# Reading a Minibinder Interface on a Clostridial Hydrolase

An aspartate in a loop, just ahead of an exposed β-strand, marked the binding site on this HAD-superfamily hydrolase from Clostridia. Helices on either side of the strand added nonpolar surface for a 68-residue minibinder. All structures were computed, and every judgment of binding came from prediction rather than measurement.

Target sequence: MNVKAVVFDLDGTLIDSKKDIAMAANKTLSELGLHTLPEDTIASFIGYGGELFIKRCIGEKNIDKFEEAFKKFKENYSELCIIHTSLFPGVEEVLEFLKKRKINIALATNKMISLSKKILKHLEVEKYFSIMLGPEDVTNRKPHPEIIEILLQNLNVRPEETLYVGDSEIDVFCGKSAGVYTCAVTYGIGDIKSIIAADPDFIITDLTKLIILLS

Starting binder: MEILEKKRIPKPSGNEYILILYKLGENRYMATIYYRPAPEPGIWRARRIRAKSPEELEEIKRDVLNLF

Backbone model:
């Protein structure tokens, strides 16, 4: 495997963000007079993008509140996104390893890219990324391969020279559809049964295993 | 893609295998073997073997169980 680019998902892969997302979602639900949800329930809705996330939080019965809920969530989360959110162990070490090996580092996320950049800047790791794309940059969100296909073109790398690293079946489907190598981490948001069912090329228990995998 | 069977195969060497059998479609089957060598804890690597029938898939399963 001759890897020239590594593409990362954000939530559940690089950043432990579920507490801040859940706090912002529950603040939004309370402001609308809706019942709050357990953190783990809210976390299970992460991955398919902000619109579907909010629809799942408010429930189908309250879909008439979607536009207000989505606006309020964006406002609340923009204030809360850096409160508890931290890098997973070993992220900085891996990014430095990739930089030293002159491997391109990219981000492919269904999270709003403006907030993604704010978080990564706050965590002092934005500087490692050659390119970062979010839902604003595509017509079709993950698991559709569009976001990866755009990254490959911009980086001028082939699919067989690219590793996509994520924490859910969404990432594995996305990477396989784009024809890149897929690596799933086990410590994130995604369910391990769903990850295995998606048939990734690699499964790792922490991000530092990339150093061994790519050596 | 439909999972037909999943089996964890630890070995005395400390190596570990997970065998997963898939149905991909009519006359299309696959065995994926996730391999974790003992010196590399926490890394699982996939190896895939395709089959054209359930009988061929079962033969692959037996070979994997006996060799590993």
């Amino acid at each position: 495997m001759n890897v020239k680019a590594v593409v990362f998902d954000l939530d559940g892969t690089l950043i432990d963000s579920k507490k801040d997302i859940a706090m912002a979602a529950n603040k939004t639900l309370s402001e609308l007079g809706l019942h709050t949800l357990p953190e783990d329930t809210i976390a299970s809705f992460i991955g398919y993008g902000g619109e579907l996330f909010i629809k799942r939080c408010i429930g189908e019965k309250n879909i008439d509140k979607f536009e207000e809920a989505f606006k309020k969530f964006k406002e609340n989360y923009s204030e809360l996104c850096i409160i508890h959110t931290s890098l997973f162990p070993g992220v900085e070490e891996v990014l430095e390893f990739l930089k030293k090996r002159k491997i391109n580092i990219a981000l492919a996320t269904n999270k709003m890219i403006s907030l993604s950049k704010k978080i990564l800047k706050h965590l002092e790791v934005e500087k490692y990324f050659s390119i970062m794309l979010g839902p604003e940059d595509v017509t079709n969100r993950k698991p559709h391969p569009e976001i990866i296909e755009i990254l490959l073109q911009n980086l001028n790398v082939r699919p067989e020279e690219t590793l996509y690293v994520g924490d859910s079946e969404i990432d594995v489907f996305c990477g396989k559809s784009a024809g890149v190598y897929t690596c799933a981490v086990t410590y994130g948001i995604g369910d391990i049964k769903s990850i295995i069912a998606a048939d990734p090329d690699f499964i790792i228990t922490d991000l530092t295993k990339l150093i061994i995998l790519l050596s | 893609m439909e999972i037909l069977e999943k089996k964890r195969i630890p070995k005395p060497s400390g190596n570990e295998y997970i065998l997963i059998l898939y149905k991909l479609g009519e006359n299309r089957y696959m065995a994926t073997i996730y391999y974790r060598p003992a010196p590399e804890p926490g890394i699982w690597r996939a190896r895939r073997i395709r089959a054209k029938s359930p009988e061929e898939l079962e033969e692959i399963k037996r070979d994997v169980l006996n060799l590993f």

That aspartate was the target's Asp199, and the binder's Thr32, Tyr34 and Arg48 gathered around it. The binder's fourth strand and the preceding loop paired with the target backbone at Asp201, Ile203 and Thr205, while its first two strands reached the helical Ile196 and Ala197. Throughout, positions up to 68 belong to the binder and higher ones to the target. Each trial was compared with the reference, the best design up to that point.

## The paired strand and the aspartate loop

The first trial changed glycine 42 to alanine, in the loop where the binder's backbone hydrogen-bonded to that of Thr205. The predicted verdict was that binding worsened, and glycine stayed. The variant could not be placed reliably on the target, but a methyl group may have crowded this close approach or resisted a backbone shape that glycine adopts easily.

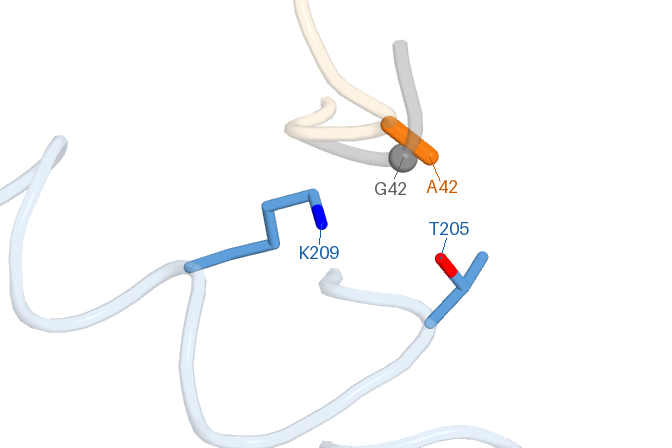
Glycine 42 to alanine, with the old residue in gray, the new in orange, and the target's Thr205 and Lys209 in blue. Here and below, any dashes link polar atoms that lie close in one sampled model; the text goes by what most predictions agree on, which may be fewer bonds.

Next came arginine 48 to lysine. This fourth-strand arginine formed salt bridges with Asp199 and Asp201 and hydrogen-bonded to the backbone of Asp199 and Pro200, close to the like-charged Lys176. The change was predicted to make a looser binder and was dropped. Lysine kept the salt bridges but lost the bond to Pro200, suggesting that arginine's broad array of hydrogen-bond donors mattered beyond its charge.

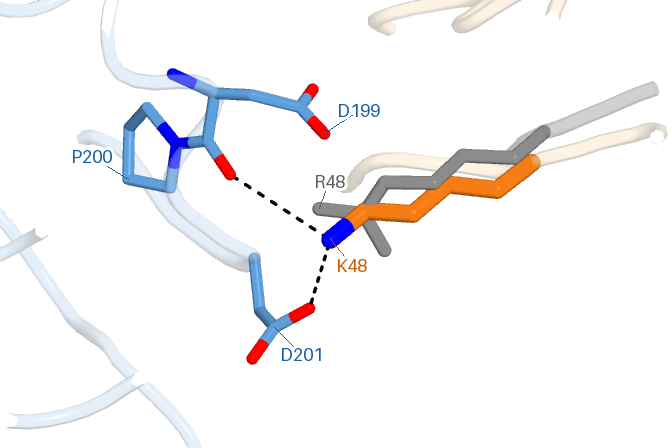
Arginine 48 to lysine beside the target's Asp199, Pro200 and Asp201.

Tyrosine 34 to arginine replaced a third-strand ring that rested against Pro200 and Ile203 and hydrogen-bonded to Asp199 and the Pro200 backbone. Swapped into the reference, it severely impaired modelled binding and was rejected. No trustworthy arrangement of the complex emerged, though a flexible, charged chain was plausibly a poor substitute for a flat ring on this patch.

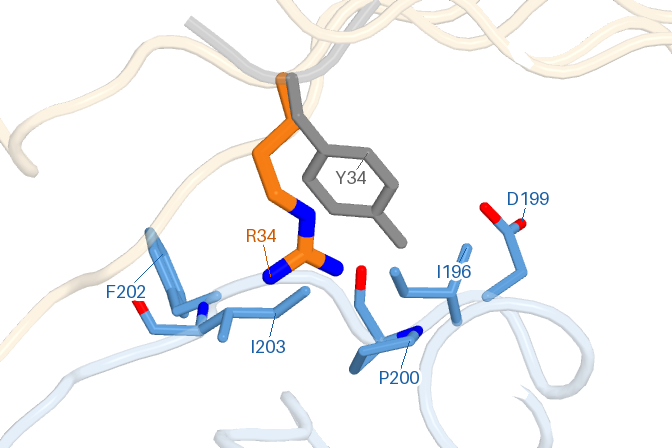
Tyrosine 34 to arginine, overlaid on the reference pose, with the target's Ile196, Asp199, Pro200, Phe202 and Ile203.

Arginine 45, which lay against the target's Phe202, was then changed to valine. Afterward the computed affinity was far lower, so arginine remained. The variant's position on the target was uncertain. Valine generally suits strands, but it may have been too short to cover the phenylalanine ring.

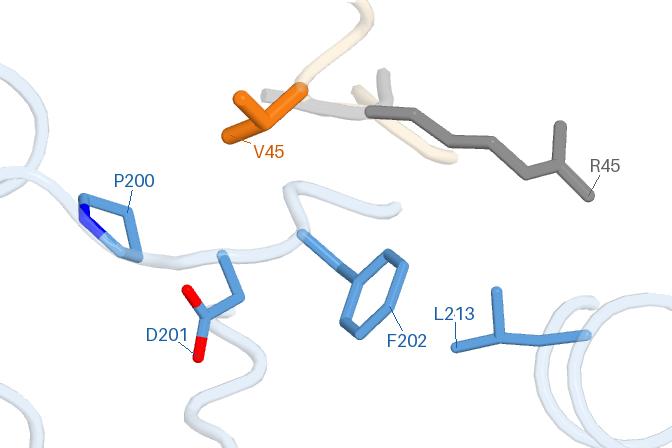
Arginine 45 to valine, overlaid on the reference pose, with the target's Pro200, Asp201, Phe202 and Leu213.

Arginine 45 to methionine offered Phe202 a long, uncharged neighbor. Predicted binding held about steady, and the reference was unchanged. Methionine preserved the Phe202 contact, and the binder's Glu40 gained a salt bridge with Lys209. Read alongside valine, this suggested that reach mattered more than charge at position 45.

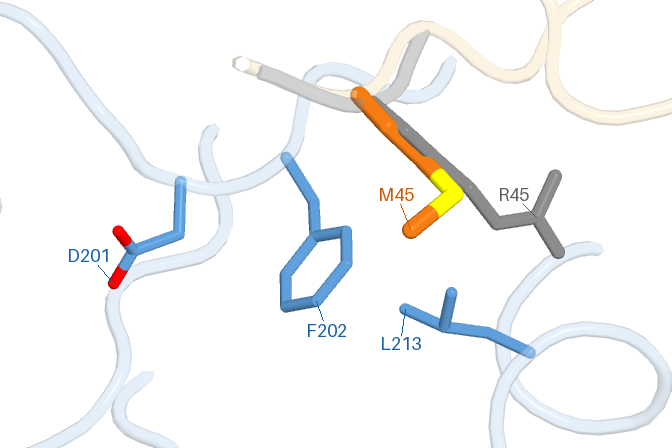
Arginine 45 to methionine near the target's Asp201, Phe202 and Leu213.

## The helix at Ile196

Lysine 6 to methionine altered a first-strand residue that only grazed the target's Ile196. The prediction was a tighter binder, which became the reference. Methionine settled against Ile196, although the binder's Tyr22 lost its hydrogen bond to that residue's backbone. A flexible nonpolar chain probably suited the isoleucine better than one ending in a charge.

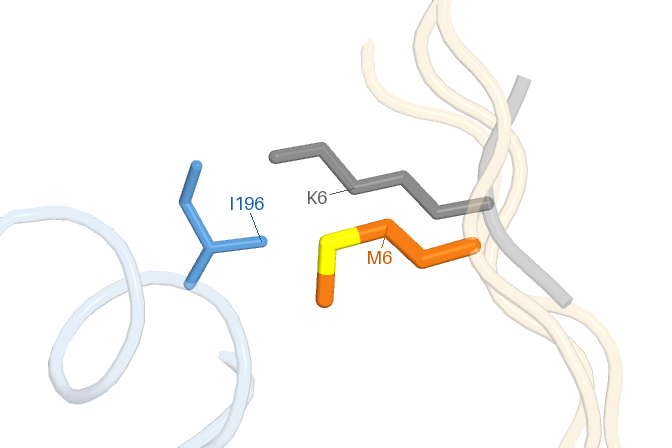
Lysine 6 to methionine beside the target's Ile196.

On the second strand, isoleucine 18 to valine shortened another side chain that brushed Ile196. The change impaired predicted binding and was not kept. Valine made no lasting target contact. Tyr22 regained its bond to Ile196 and leaned on Asp199, but the binder's Ile43 lost touch with Leu213. Isoleucine's extra carbon may have helped seat the sheet.

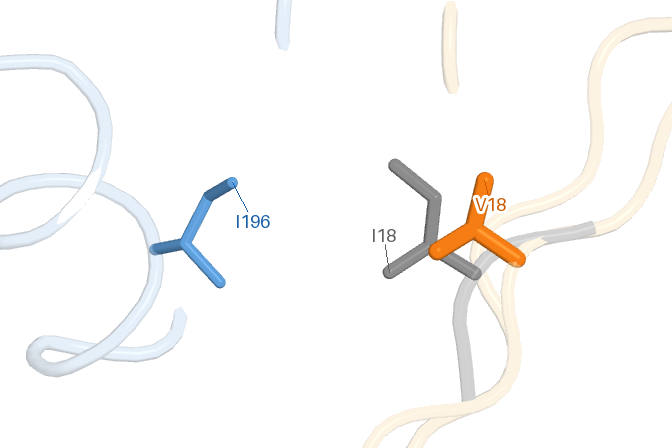
Isoleucine 18 to valine beside the target's Ile196.

## The rings around Ile203

Tyrosine 34 to phenylalanine removed the hydroxyl that bonded to Asp199 and the Pro200 backbone. The expected affinity was lower, and tyrosine was retained. The ring still met Pro200 and Ile203 and now also Ile196 and Asp199, while the binder's Met6, Ile18 and Tyr22 gained helix contacts. These apparently did not offset the missing hydrogen bonds, including that from the binder's Pro41 backbone to Lys209.

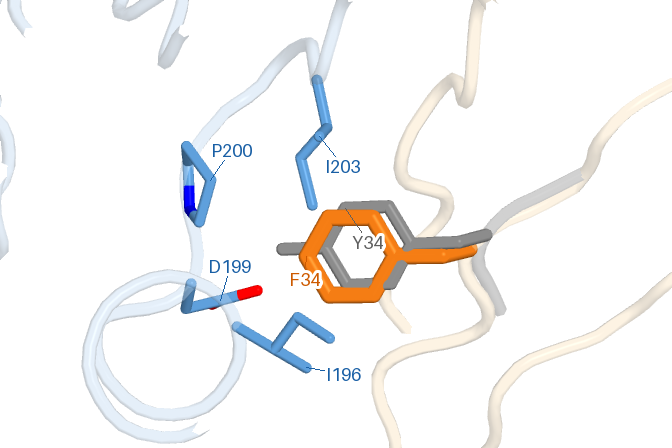
Tyrosine 34 to phenylalanine among the target's Ile196, Asp199, Pro200 and Ile203.

Tryptophan 44 to phenylalanine shrank a residue that lay against Ile203 and paired with its backbone. The computed verdict was roughly steady binding, and tryptophan stayed. Phenylalanine kept those interactions, though Pro41 lost its bond to Lys209 and Ile43 its contact with Leu213. In this reference, the smaller ring seemed sufficient.

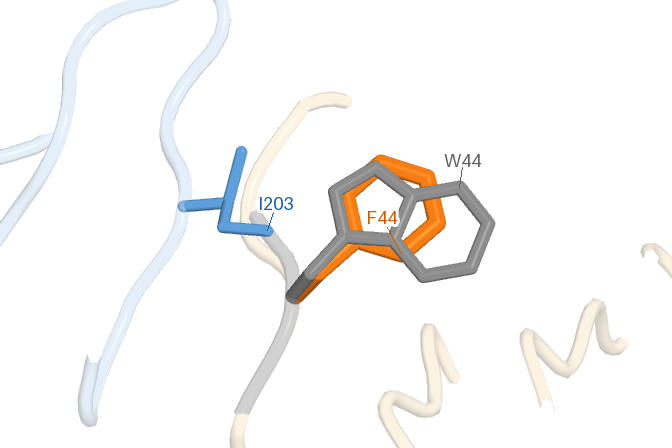
Tryptophan 44 to phenylalanine beside the target's Ile203.

## The binder's tail

Phenylalanine 68 to serine changed the binder's C-terminal residue, which had no persistent contact with the target. It was predicted to make a far tighter binder and was carried forward with Met6. Serine did not engage the target either, so the contacts left the result unexplained. Removing a greasy terminal group might have affected the binder's own modelled fold.

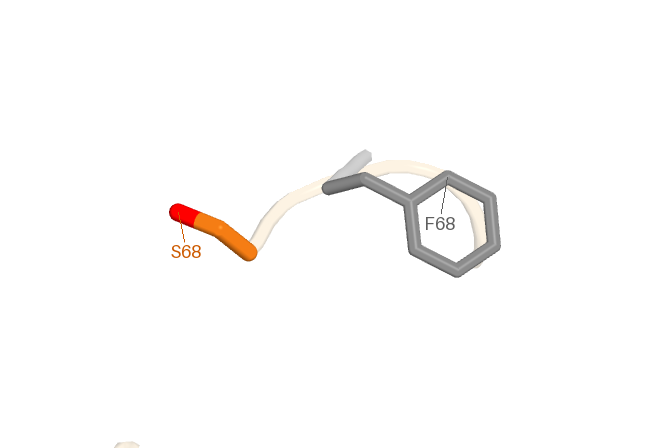
Phenylalanine 68 to serine, with no target residue near enough to show.

## Along the paired backbone

Glycine 42 to histidine put a ring where the binder's loop met the Thr205 backbone. In the new reference, this greatly impaired predicted binding and was discarded. Histidine kept the backbone pairing, added a hydrogen bond to Thr205 and touched Lys209, and Thr32 gained contact with Asp199. However, Pro41 lost its bond to Lys209. Together with alanine, this suggested a loop that tolerated side chains poorly, even when they found partners.

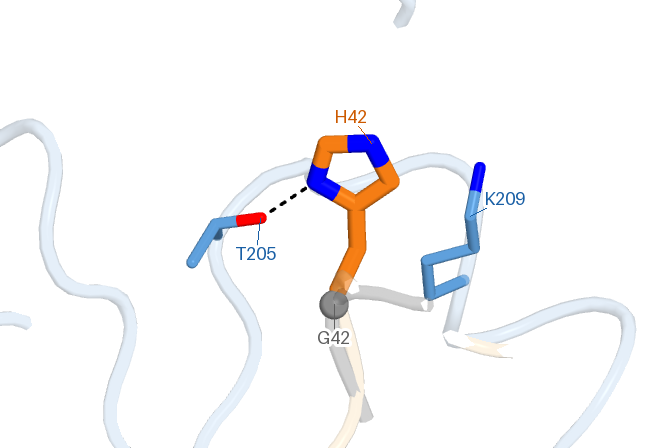
Glycine 42 to histidine near the target's Thr205 and Lys209.

Alanine 46, which sat against Asp201 and paired with its backbone, was changed to aspartate. The modelled affinity was much lower, so alanine stayed. No dependable pose was found, but repulsion was a likely cause, since the change brought a carboxylate next to the target's own.

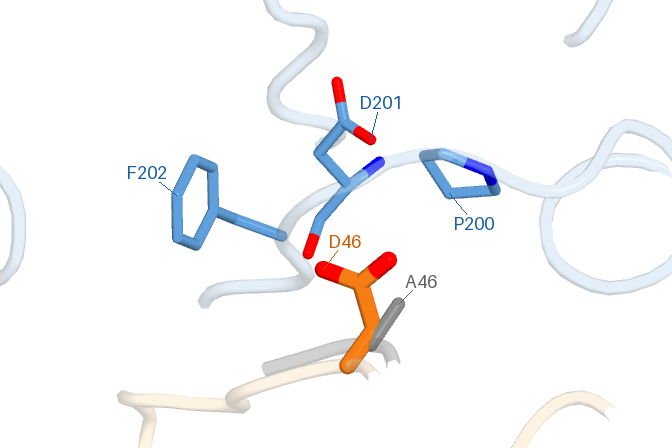
Alanine 46 to aspartate, overlaid on the reference pose, with the target's Pro200, Asp201 and Phe202.

Tryptophan 44 to phenylalanine was tried again at the Ile203 contact, now with Ser68 present. This time predicted binding worsened sharply, and tryptophan was kept. The backbone pairing and Ile203 contact survived, and Met6 even reached Ala197, so the contacts did not account for the drop. A change tolerated in one design could not be assumed harmless in the next.

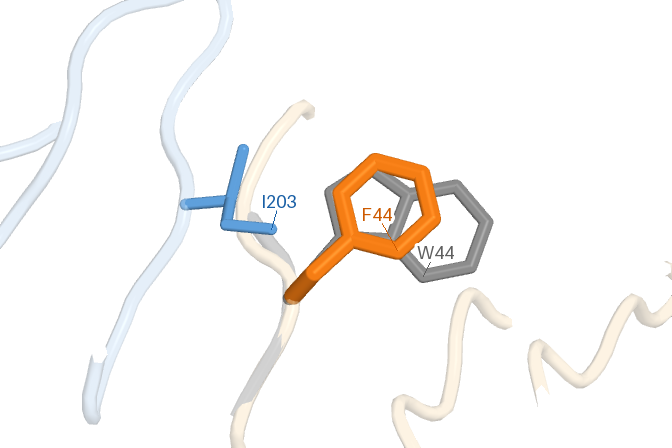
Tryptophan 44 to phenylalanine, shown with the target's Ile203.

## The sheet facing the helix and aspartate loop

One trial combined asparagine 15 to arginine, tyrosine 22 to glycine and alanine 38 to serine. Of the old residues, only Tyr22 approached the target consistently, skimming Ile196, Ala197 and Asp199. The combination was predicted to bind more loosely and was set aside. Arg15 and Gly22 held no contacts, and Ser38 just reached Ile212. The binder's Met1 bonded to the Ala197 backbone and Glu40 engaged Lys209 and Ile212, but Tyr34 no longer rested on Pro200, Pro41 lost Lys209 and Ile43 lost Leu213. Glycine may have loosened the second strand, though no change was tested alone.

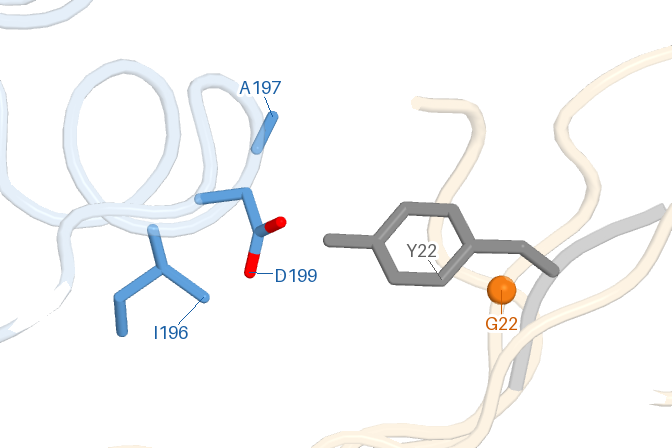
Tyrosine 22 to glycine near the target's Ile196, Ala197 and Asp199.

Tyrosine 34 to arginine then returned, again replacing the residue that bonded to Asp199 and covered Pro200 and Ile203. Swapped into this reference, it strongly impaired computed binding and was rejected. Now its contacts could be read: arginine formed a salt bridge with Asp199, bonded to the Pro200 backbone and lay along Pro200 and Ile203. Even a complementary charge apparently could not replace a ring.

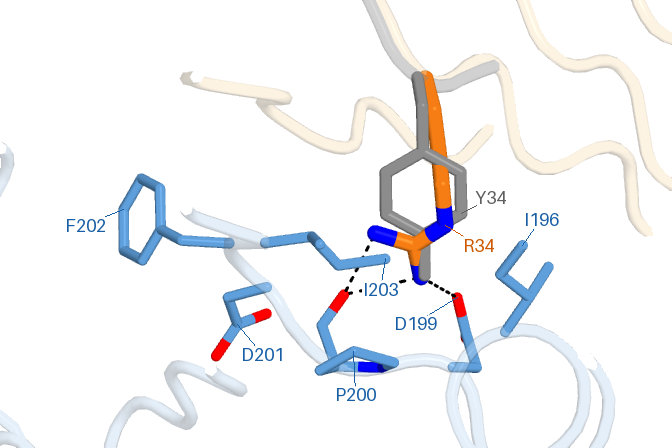
Tyrosine 34 to arginine among the target's Ile196, Asp199, Pro200, Asp201, Phe202 and Ile203.

Isoleucine 20 to valine trimmed a second-strand side chain that pressed against Ile196. The predicted affinity was higher, and this variant became the reference. Valine touched Ile196 only lightly, while Met6 gained contact with Ala197 and Tyr22 bonded to the Ala197 backbone. Less bulk here may have let neighboring residues settle onto the helix, in contrast to the same trimming at position 18.

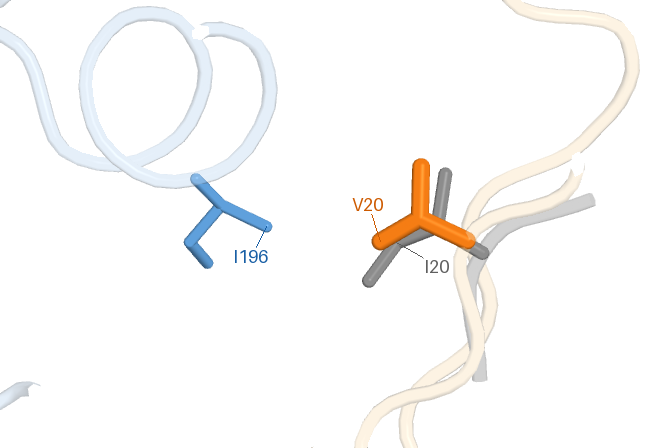
Isoleucine 20 to valine beside the target's Ile196.

Isoleucine 3 to valine, tyrosine 34 to histidine and proline 39 to aspartate came together. In the reference, Ile3 touched Ala197, Tyr34 covered Pro200 and Ile203 and bonded to the Pro200 backbone, and Pro39 had no regular partner on the target. Predicted binding improved, and all three were carried forward. Val3 kept its contact, His34 kept the packing without the hydrogen bond, and Asp39 remained unengaged. Met6 also met Lys193, Tyr22 met Ala197 and Thr32 leaned on Asp199. A compact polar ring may have allowed a closer fit, but the credit could not be assigned to one change.

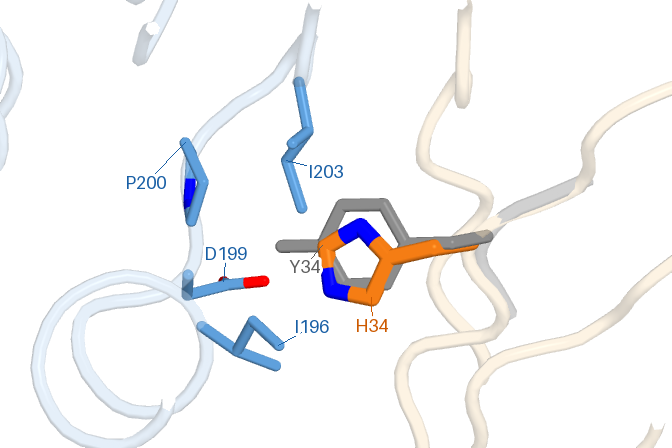
Tyrosine 34 to histidine among the target's Ile196, Asp199, Pro200 and Ile203.

Methionine 30 to isoleucine altered a third-strand residue in glancing contact with Asp199. The binder was predicted to be neither appreciably tighter nor looser, and methionine stayed. Isoleucine made no sustained contact, suggesting that the original touch had contributed little.

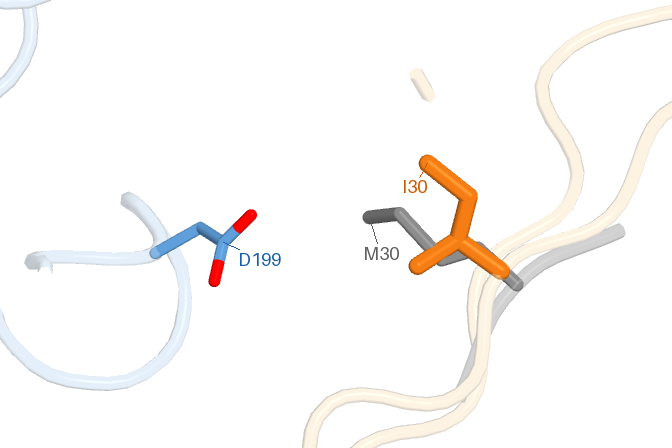
Methionine 30 to isoleucine near the target's Asp199.

## The whole interface

The best design overall carried Val3, Met6, Val20, His34, Asp39 and Ser68. Its interface was modelled with confidence, and its predicted binding was far better than that of the start.

Final binder: MEVLEMKRIPKPSGNEYILVLYKLGENRYMATIHYRPADEPGIWRARRIRAKSPEELEEIKRDVLNLS

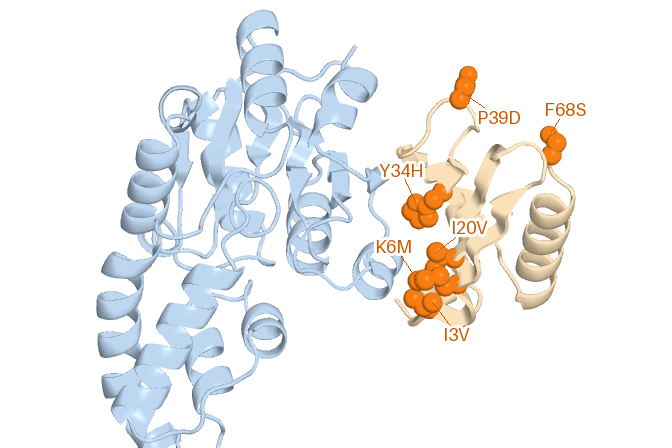
The final complex, with the target in pale blue, the binder in pale orange and side chains differing from the start as orange spheres.

The predictions favored a binder that paired with the target backbone through positions 42, 44 and 46. That stretch did best with glycine at 42, tryptophan as the safer ring at 44, a long side chain at 45 over Phe202, and alanine rather than an acid at 46. Ile43, never varied, lay against Ile204, Lys209, Ile212 and Leu213. At the aspartate loop, where Thr32 bonded to Asp199, they favored arginine at 48 and a ring with a polar group at 34: tyrosine, or histidine with its companion changes.

Against the Ile196 helix, the preference was for nonpolar side chains of fitting size, namely methionine at 6, isoleucine at 18 and valine at 20. Serine was favored at 68, away from the interface. The predictions argued against side chains at 42, arginine or phenylalanine at 34, a short branched residue at 45, lysine at 48 and a negative charge facing Asp201.